Designing a minibinder for a TlpA family protein disulfide reductase

The target is a TlpA family protein disulfide reductase from Cryptobacteroides.

Target sequence: MSRVSKDIPRWIRWTVYALLTIFCLASCIKDRIPQGADLEIGERLPEFSVTMNDGSTVSTADLLGDISCIVFFHTGCPDCRKTLPLIQELYDRYGNGTARFVCISREEGAGPVAEYWSANGYTIPYSAQDDRRIYNLFATFAVPRIYLSDSGGTIRYIYSDNPLPDFNGLESAISTLLYDKSPD

Starting binder: VLSRKERLLREYQRESERIQEHFIDQVERYYRQGNLGPEELAWLARDFIEEMKRLQYEFERELYR

Backbone model:
Amino acid sequence: MSRVSKDIPRWIRWTVYALLTIFCLASCIKDRIPQGADLEIGERLPEFSVTMNDGSTVSTADLLGDISCIVFFHTGCPDCRKTLPLIQELYDRYGNGTARFVCISREEGAGPVAEYWSANGYTIPYSAQDDRRIYNLFATFAVPRIYLSDSGGTIRYIYSDNPLPDFNGLESAISTLLYDKSPD
Amino acid sequence: VLSRKERLLREYQRESERIQEHFIDQVERYYRQGNLGPEELAWLARDFIEEMKRLQYEFERELYR
Repeated sequence: MSRVSKDIPRWIRWTVYALLTIFCLASCIKDRIPQGADLEIGERLPEFSVTMNDGSTVSTADLLGDISCIVFFHTGCPDCRKTLPLIQELYDRYGNGTARFVCISREEGAGPVAEYWSANGYTIPYSAQDDRRIYNLFATFAVPRIYLSDSGGTIRYIYSDNPLPDFNGLESAISTLLYDKSPD
Repeated sequence: VLSRKERLLREYQRESERIQEHFIDQVERYYRQGNLGPEELAWLARDFIEEMKRLQYEFERELYR
């Protein structure tokens, strides 16, 4: 079982260990056989179709021909709350005719997402999914998850919550994909 | 060659470890950044609980399928 740093307050450490104990069966087998559930750089976008907040349908096929930024999130997640403003700024710069932006919620229906967008003035296109069906095509756990694909539908960059990407890193990746416009 | 039950158990154990390590890493990171308040800890704990419950449910379904 992994240890929590002793710099962390005692009551927090006890909370974490209690949760781990409730769910943990210590595994004697430490071989990490890769789960095929998390997409990797170089793989193709999974096939999906989602209904967007404006009522339109966006599918994987609709994304081909453009570079795409796909963001999985939950509005209750502090890391997502730090990341979405960066995505909004990128959308303002690149989202009208240059790159496709799609935010997809993980287990969060339209009501809470719409409220959060309105409260923060976000205009990024989103699809609220109250389950994990679309998310599970890309990853197994953690939000945010950010996938940048080239126009051919090949995933070129993946970002998660550790470390969270900064604006400059995201913009540099998008600029590279736009400039190259290359498959692979 | 592993049996079906052995493969399912190994998959469960692997994914359980990944979720636990992620949870610990997030607690550590939020703490180091000075951002581990009650609301943040509640989110991390709730997310961990829900991920483990989902995993246990999926494992049980596959085991008895």

All structures and effects on binding described here come from computer prediction, and none is a laboratory measurement.

Step 1. What happens when the binder takes V27E and L36Y together? Prediction: a large loss, and the starting design remains the incumbent. V27, in the binder's first helix, rests against target V16, while L36, in the loop between the helices, rests against target I12. The variant has no reliable placement on the target, so its contacts cannot be read. A charged glutamate may be poorly suited to a greasy surface, and a tyrosine may be too bulky for the loop position, but the pair does not reveal which swap matters.

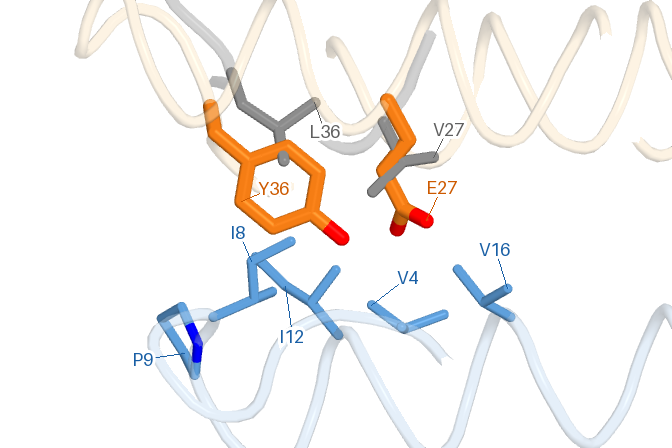
V27E and L36Y laid onto the earlier design's pose near target V4, I8, P9, I12 and V16, with old side chains gray, new ones orange and target residues blue. The close-ups each come from a single predicted structure, whose polar contacts are dashed; the text counts only contacts that most of the models share.

Step 2. How does R10A, in the binder's first helix, compare with the incumbent? Prediction: essentially no change, so the swap is not kept. The arginine only grazes target D31, and the alanine does the same. Opposite charges can look like a useful pair, but this one appears too loosely engaged to contribute much.

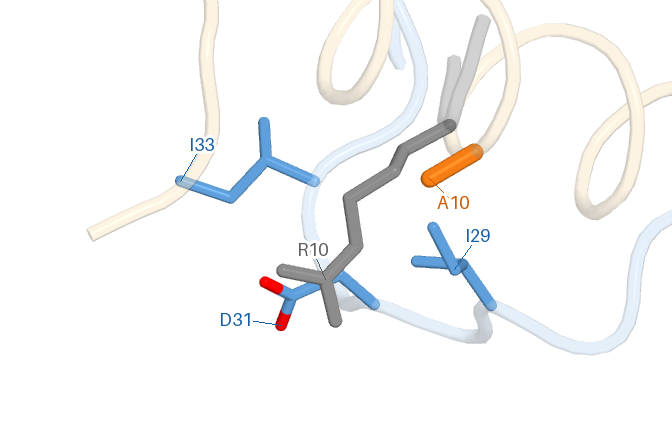
R10A with target I29, D31 and I33.

Step 3. What does K53D do in the binder's second helix? Prediction: the modelled interaction gets much weaker, and K53 stays. The lysine lies against the ring of target F23, whereas the aspartate variant cannot be docked with any confidence. Lysine has a long hydrocarbon stem that can cover a ring while holding its charge away. Aspartate is short, carries the opposite charge and is less favorable in a helix, and any of these differences could contribute.

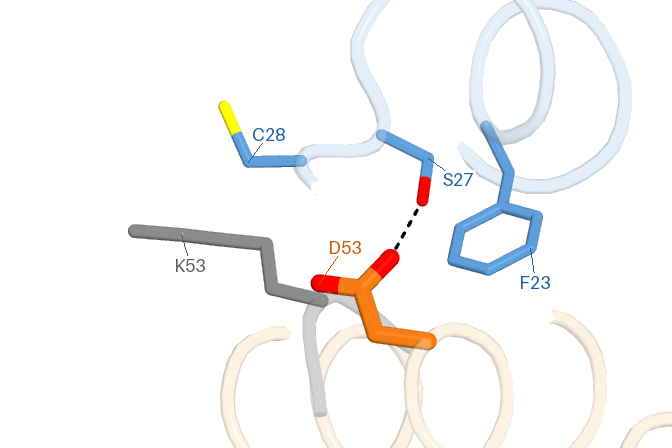
K53D with target F23, S27 and C28.

Step 4. Does Q13T, in the binder's first helix, make a difference? Prediction: the variant ranks about level with the incumbent and is set aside. Neither glutamine nor threonine keeps a steady contact with the target, which probably explains why a shorter, branched side chain goes unnoticed here.

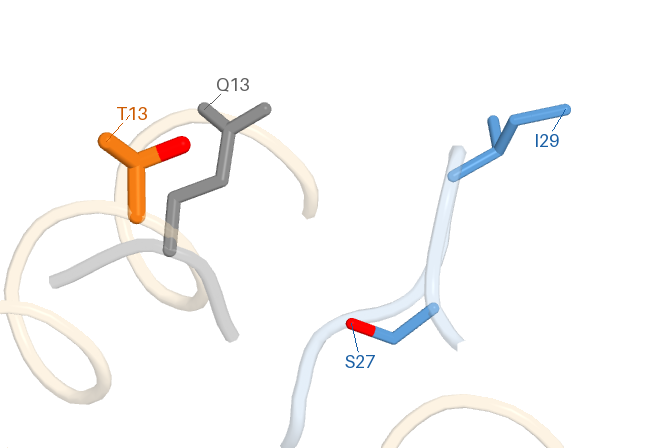
Q13T with target S27 and I29.

Step 5. What follows from Y30F in the binder's first helix? Prediction: the swap is expected to weaken binding, and the tyrosine is retained. Y30 lies against target P78 and D79 and forms a hydrogen bond with D79. Phenylalanine preserves the ring contacts but lacks the hydroxyl needed for that bond. Elsewhere, binder L41 loses touch with target I12. Since the two side chains differ only by the hydroxyl, its bond to the target's acid is the likeliest reason to prefer tyrosine.

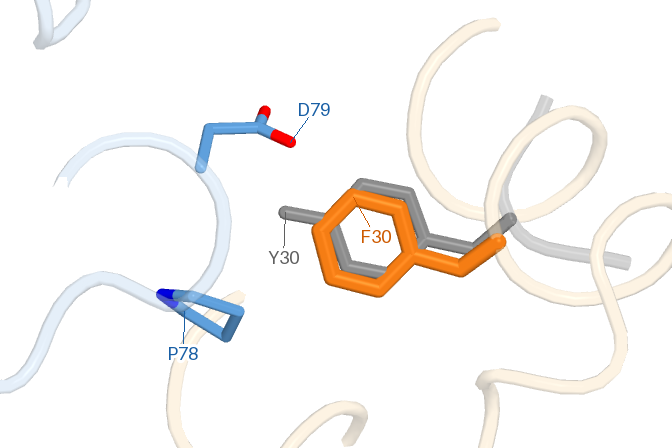
Y30F with target P78 and D79.

Step 6. How does the binder fare with V27I and R54E, one in each helix? Prediction: it ranks worse, and neither swap is kept. Isoleucine at binder position 27 meets target V16 just as valine does. Binder R54 lies against target R132, despite their shared positive charge, and hydrogen bonds to the backbone of target T140. Glutamate gives up those contacts and sits near the negative target E107, as binder E50 now does too. Binder Q26 also loses its hydrogen bond to target D79. Crowded negative charges are a plausible cause, although a cost from the larger isoleucine cannot be excluded.

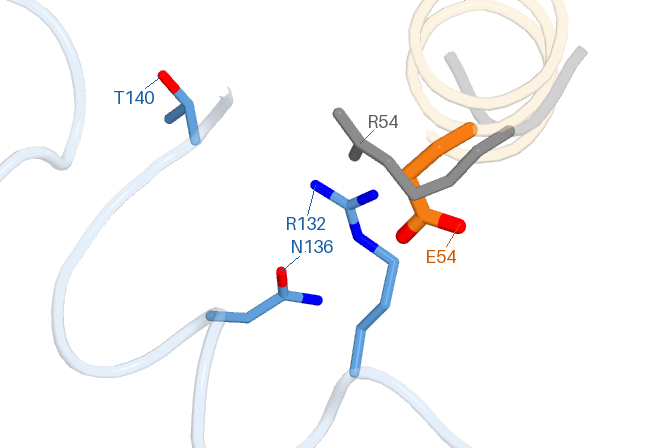
R54E with target R132, N136 and T140.

Step 7. What is the effect of combining R29Q and L41A in the binder? Prediction: a large loss, leaving the incumbent in place. In the first helix, R29 makes a salt bridge with target D79 and a hydrogen bond to the backbone of target D161, though it also sits near the positive target K82. In the second helix, L41 covers target W11 and I12. No trustworthy complex emerges for the variant. Glutamine removes the charge and alanine removes most of the hydrophobic side chain, so either swap, or both, could be responsible.

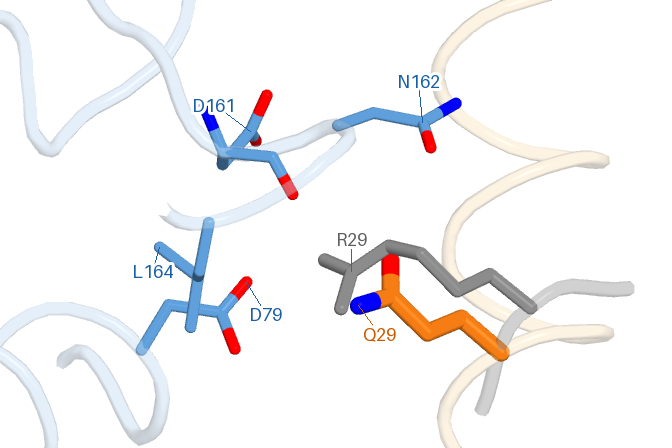
R29Q with target D79, D161, N162 and L164.

Step 8. Where does Q26N, in the binder's first helix, leave the design? Prediction: a gain, and this variant becomes the incumbent. Glutamine hydrogen bonds to target D79 and D161, while the shorter asparagine keeps only the bond to D161. Nearby, binder R29 settles against target N162 and is no longer close to the like charge of target K82. Farther away, binder Q56 picks up a hydrogen bond to target S27. The smaller amide may give R29 room to sit more comfortably, which would show how giving up a hydrogen bond can pay when the neighbors benefit.

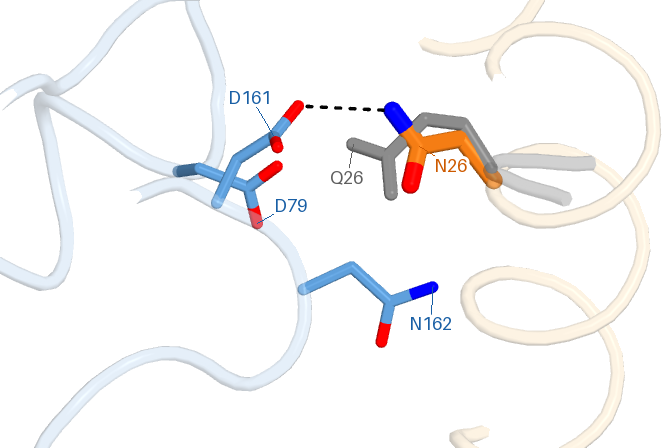
Q26N with target D79, D161 and N162.

Step 9. What comes of L36I in the binder's loop together with L55H in its second helix? Prediction: no appreciable change, and neither is adopted. Isoleucine maintains the contact with target I12, and binder position 55 has no lasting partner as leucine or histidine. The binder does shift on the target: its Q13 reaches target I29, its R14 reaches target P34, and its E28 gains a hydrogen bond to target S5, while the bond from its Q56 to target S27 disappears. These rearrangements bring no net predicted benefit.

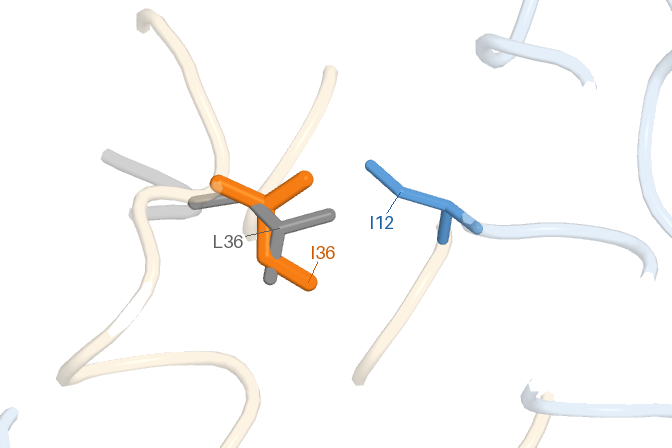
L36I with target I12.

Step 10. How does the charge reversal E11R, in the binder's first helix, play out? Prediction: the modelled interaction stays about as strong, so the incumbent stands. The glutamate has no steady partner, whereas the arginine reaches target Q35 and forms a hydrogen bond. Binder Q56 again loses its bond to target S27. A polar contact at the rim of an interface competes with water, which may be why the new one counts for little.

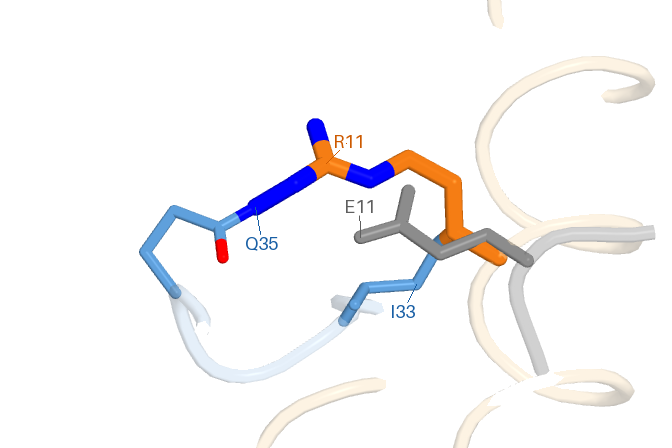
E11R with target I33 and Q35.

Step 11. What does E51S bring to the binder's second helix? Prediction: the modelled interaction gets stronger, and S51 joins N26 in the new incumbent. The glutamate forms salt bridges with target R106 and R132 and leans on target F141. Serine replaces all of this with a hydrogen bond to R132. Binder E15 gains a hydrogen bond to target T140, while binder I24 leaves target V4 and binder Q56 leaves target S27. Lost salt bridges would ordinarily suggest a penalty, so the direct contacts do not explain the result well. One possibility is that glutamate is too large for this spot, or costly to strip of water beside the F141 ring.

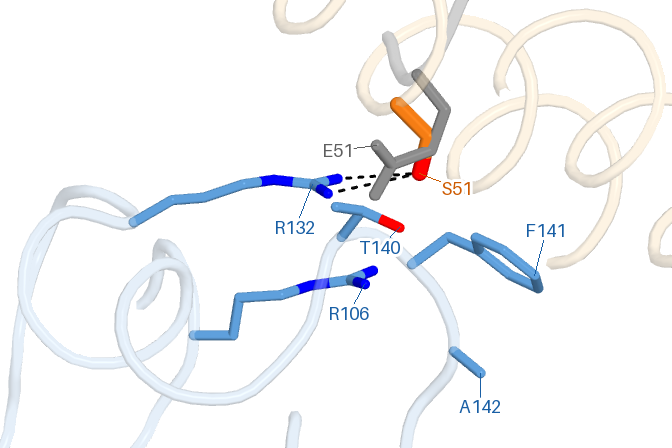
E51S with target R106, R132, T140, F141 and A142.

Step 12. What does E11R do now that the binder carries S51? Prediction: it ranks about the same as the incumbent and is not carried forward. This time neither side chain at binder position 11 holds a contact with the target. The bond to target Q35 from step 10 does not recur, suggesting that it is incidental.

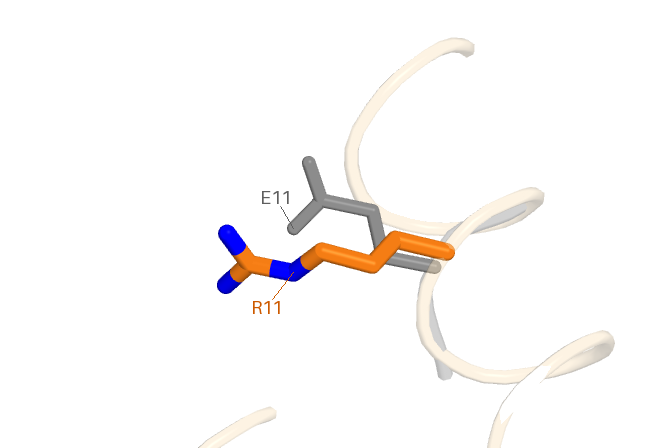
E11R, with no target residue close enough to be drawn.

Step 13. How does R29K, in the binder's first helix, measure up? Prediction: neither gain nor loss, so arginine remains. Lysine preserves the salt bridge with target D79, the hydrogen bond to the backbone of target D161 and the contact with target N162, to which it adds a hydrogen bond. Binder N26 also bonds to N162. At the other side of the interface, binder I24 regains target V4, and binder E28 trades close packing against target S5 for an added hydrogen bond to it. Either long, positive side chain seems able to serve here.

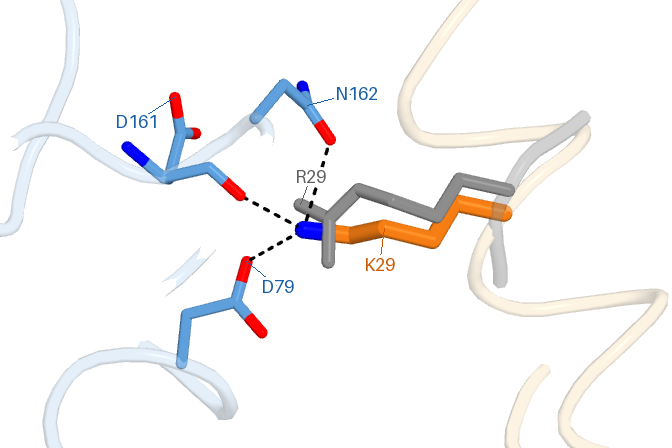
R29K with target D79, D161 and N162.

Step 14. What results from making E11R and R54N in the same binder? Prediction: the pair is expected to strengthen binding, and both swaps enter the incumbent. R11 still has no steady contact. At binder position 54, asparagine stays against target R132, as arginine does, and adds a hydrogen bond to target N136. Binder Q20 also gains contact with target C24, while binder Q56 leaves target F23. Because E11R alone changes little on this same background in step 12, the comparison points to R54N. A compact, neutral amide may suit a site that has both the positive R132 and the negative E107 of the target nearby.

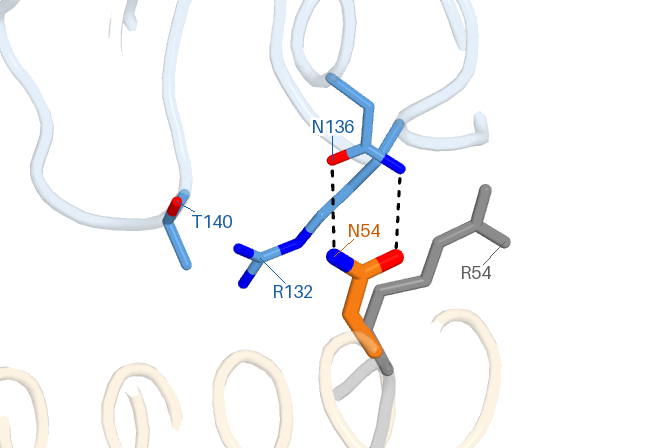
R54N with target R132, N136 and T140.

Step 15. What happens when S51E returns glutamate to the binder's second helix? Prediction: the design ranks far worse, and serine stays. In place of the serine's hydrogen bond to target R132, the glutamate restores the salt bridges with target R106 and R132 and the contact with target F141. However, the binder shifts, breaking the hydrogen bonds from its E15 to target T140 and from its N54 to target N136. Together with step 11, this suggests that glutamate gets its salt bridges at the expense of the surrounding fit.

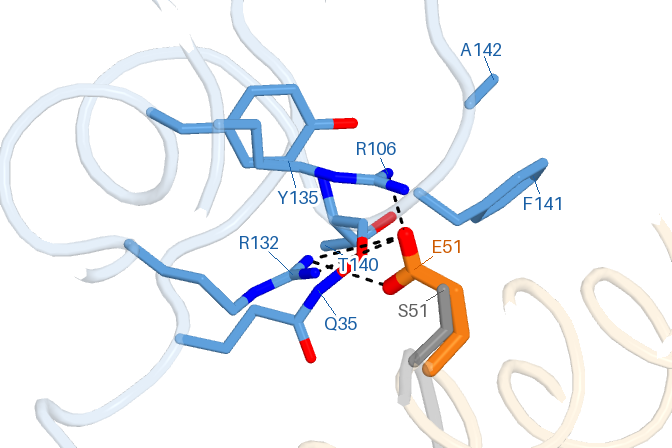
S51E with target Q35, R106, R132, Y135, T140, F141 and A142.

Step 16. Does E28N, in the binder's first helix, alter the picture? Prediction: binding is expected to be much the same, and E28 is retained. Glutamate hydrogen bonds to the backbone of target S5 and lies against S5 and I8. Asparagine bonds to the backbone of target R3 and S5 and lies against V4 instead, while binder I24 gains contact with R3. This stretch of target loop appears to accept either polar side chain, with no need for a negative charge.

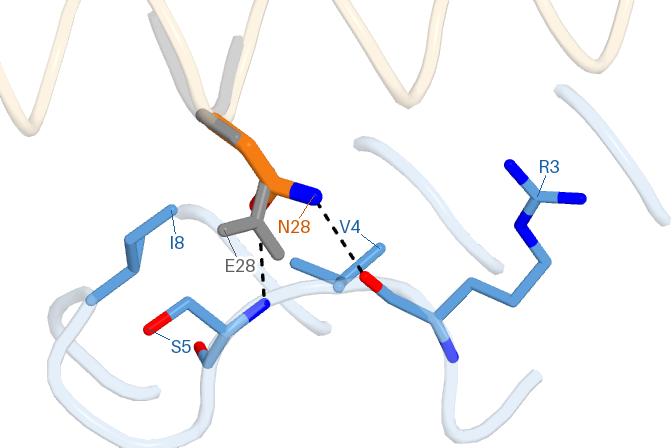
E28N with target R3, V4, S5 and I8.

Step 17. What is the outcome of S16H in the binder's first helix? Prediction: no real difference, and the incumbent is unchanged. Serine only brushes target C24. The larger histidine lies against target F23 and hydrogen bonds to its backbone. The contacts do not explain why this added engagement leaves the ranking level.

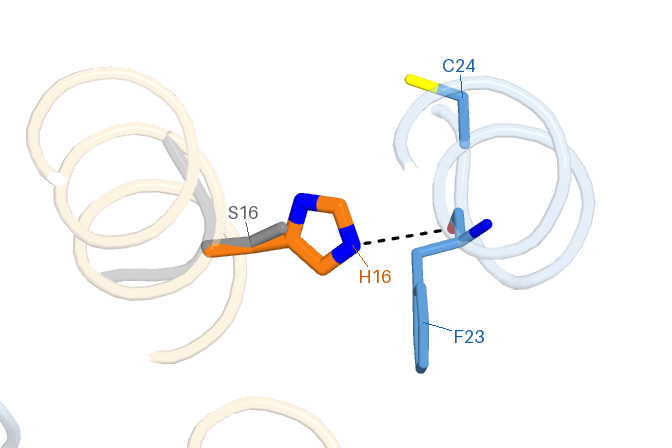
S16H with target F23 and C24.

The best design overall is the incumbent from step 14, carrying E11R, Q26N, E51S and R54N. It shows a large predicted gain over the starting binder, and its interface is modelled with confidence.

Final binder: VLSRKERLLRRYQRESERIQEHFIDNVERYYRQGNLGPEELAWLARDFIESMKNLQYEFERELYR

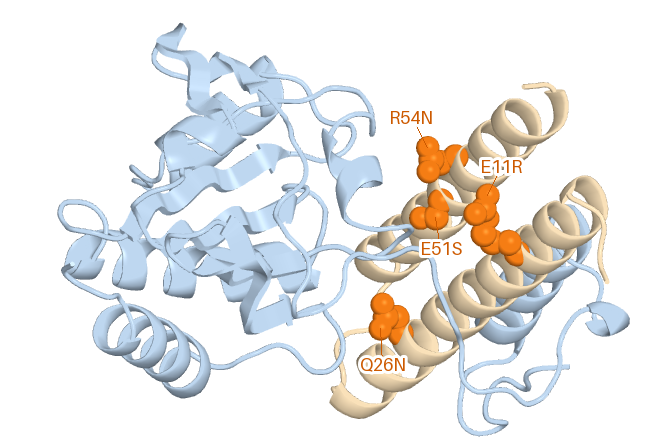
The whole final complex, with the target pale blue, the binder pale orange and the side chains that differ from the start shown as orange spheres.

What does this target want from a binder? The predictions favor hydrophobic cover for the target helix running from W11 to F23, supplied by binder F23, I24, V27, L36, L41, F48, I49 and M52. Binder R18, I19 and H22 gather around target F141, and binder W43 lies against target H74, G76, C77, P78 and V143. Salt bridges link binder R18 to target D38 and binder D47 to target R106. Most of these positions are never varied, so their importance is inferred from the modelled structure.

Around target D79, D161 and N162, the predictions favor asparagine at binder position 26, arginine or lysine at 29, and tyrosine with its hydroxyl at 30. Around target R132 and N136, they favor small, neutral hydrogen bonding side chains, with serine at binder position 51 and asparagine at 54. Binder positions 10, 11, 13, 16, 28 and 55 tolerate the swaps tried, as does 36 with isoleucine.

The predictions argue against glutamate at binder position 51, despite its salt bridges, against phenylalanine at 30, and against aspartate at 53, although K53 itself has no steady contact in the final model. They also disfavor V27E with L36Y, V27I with R54E, and R29Q with L41A, without showing which member of each pair carries the cost.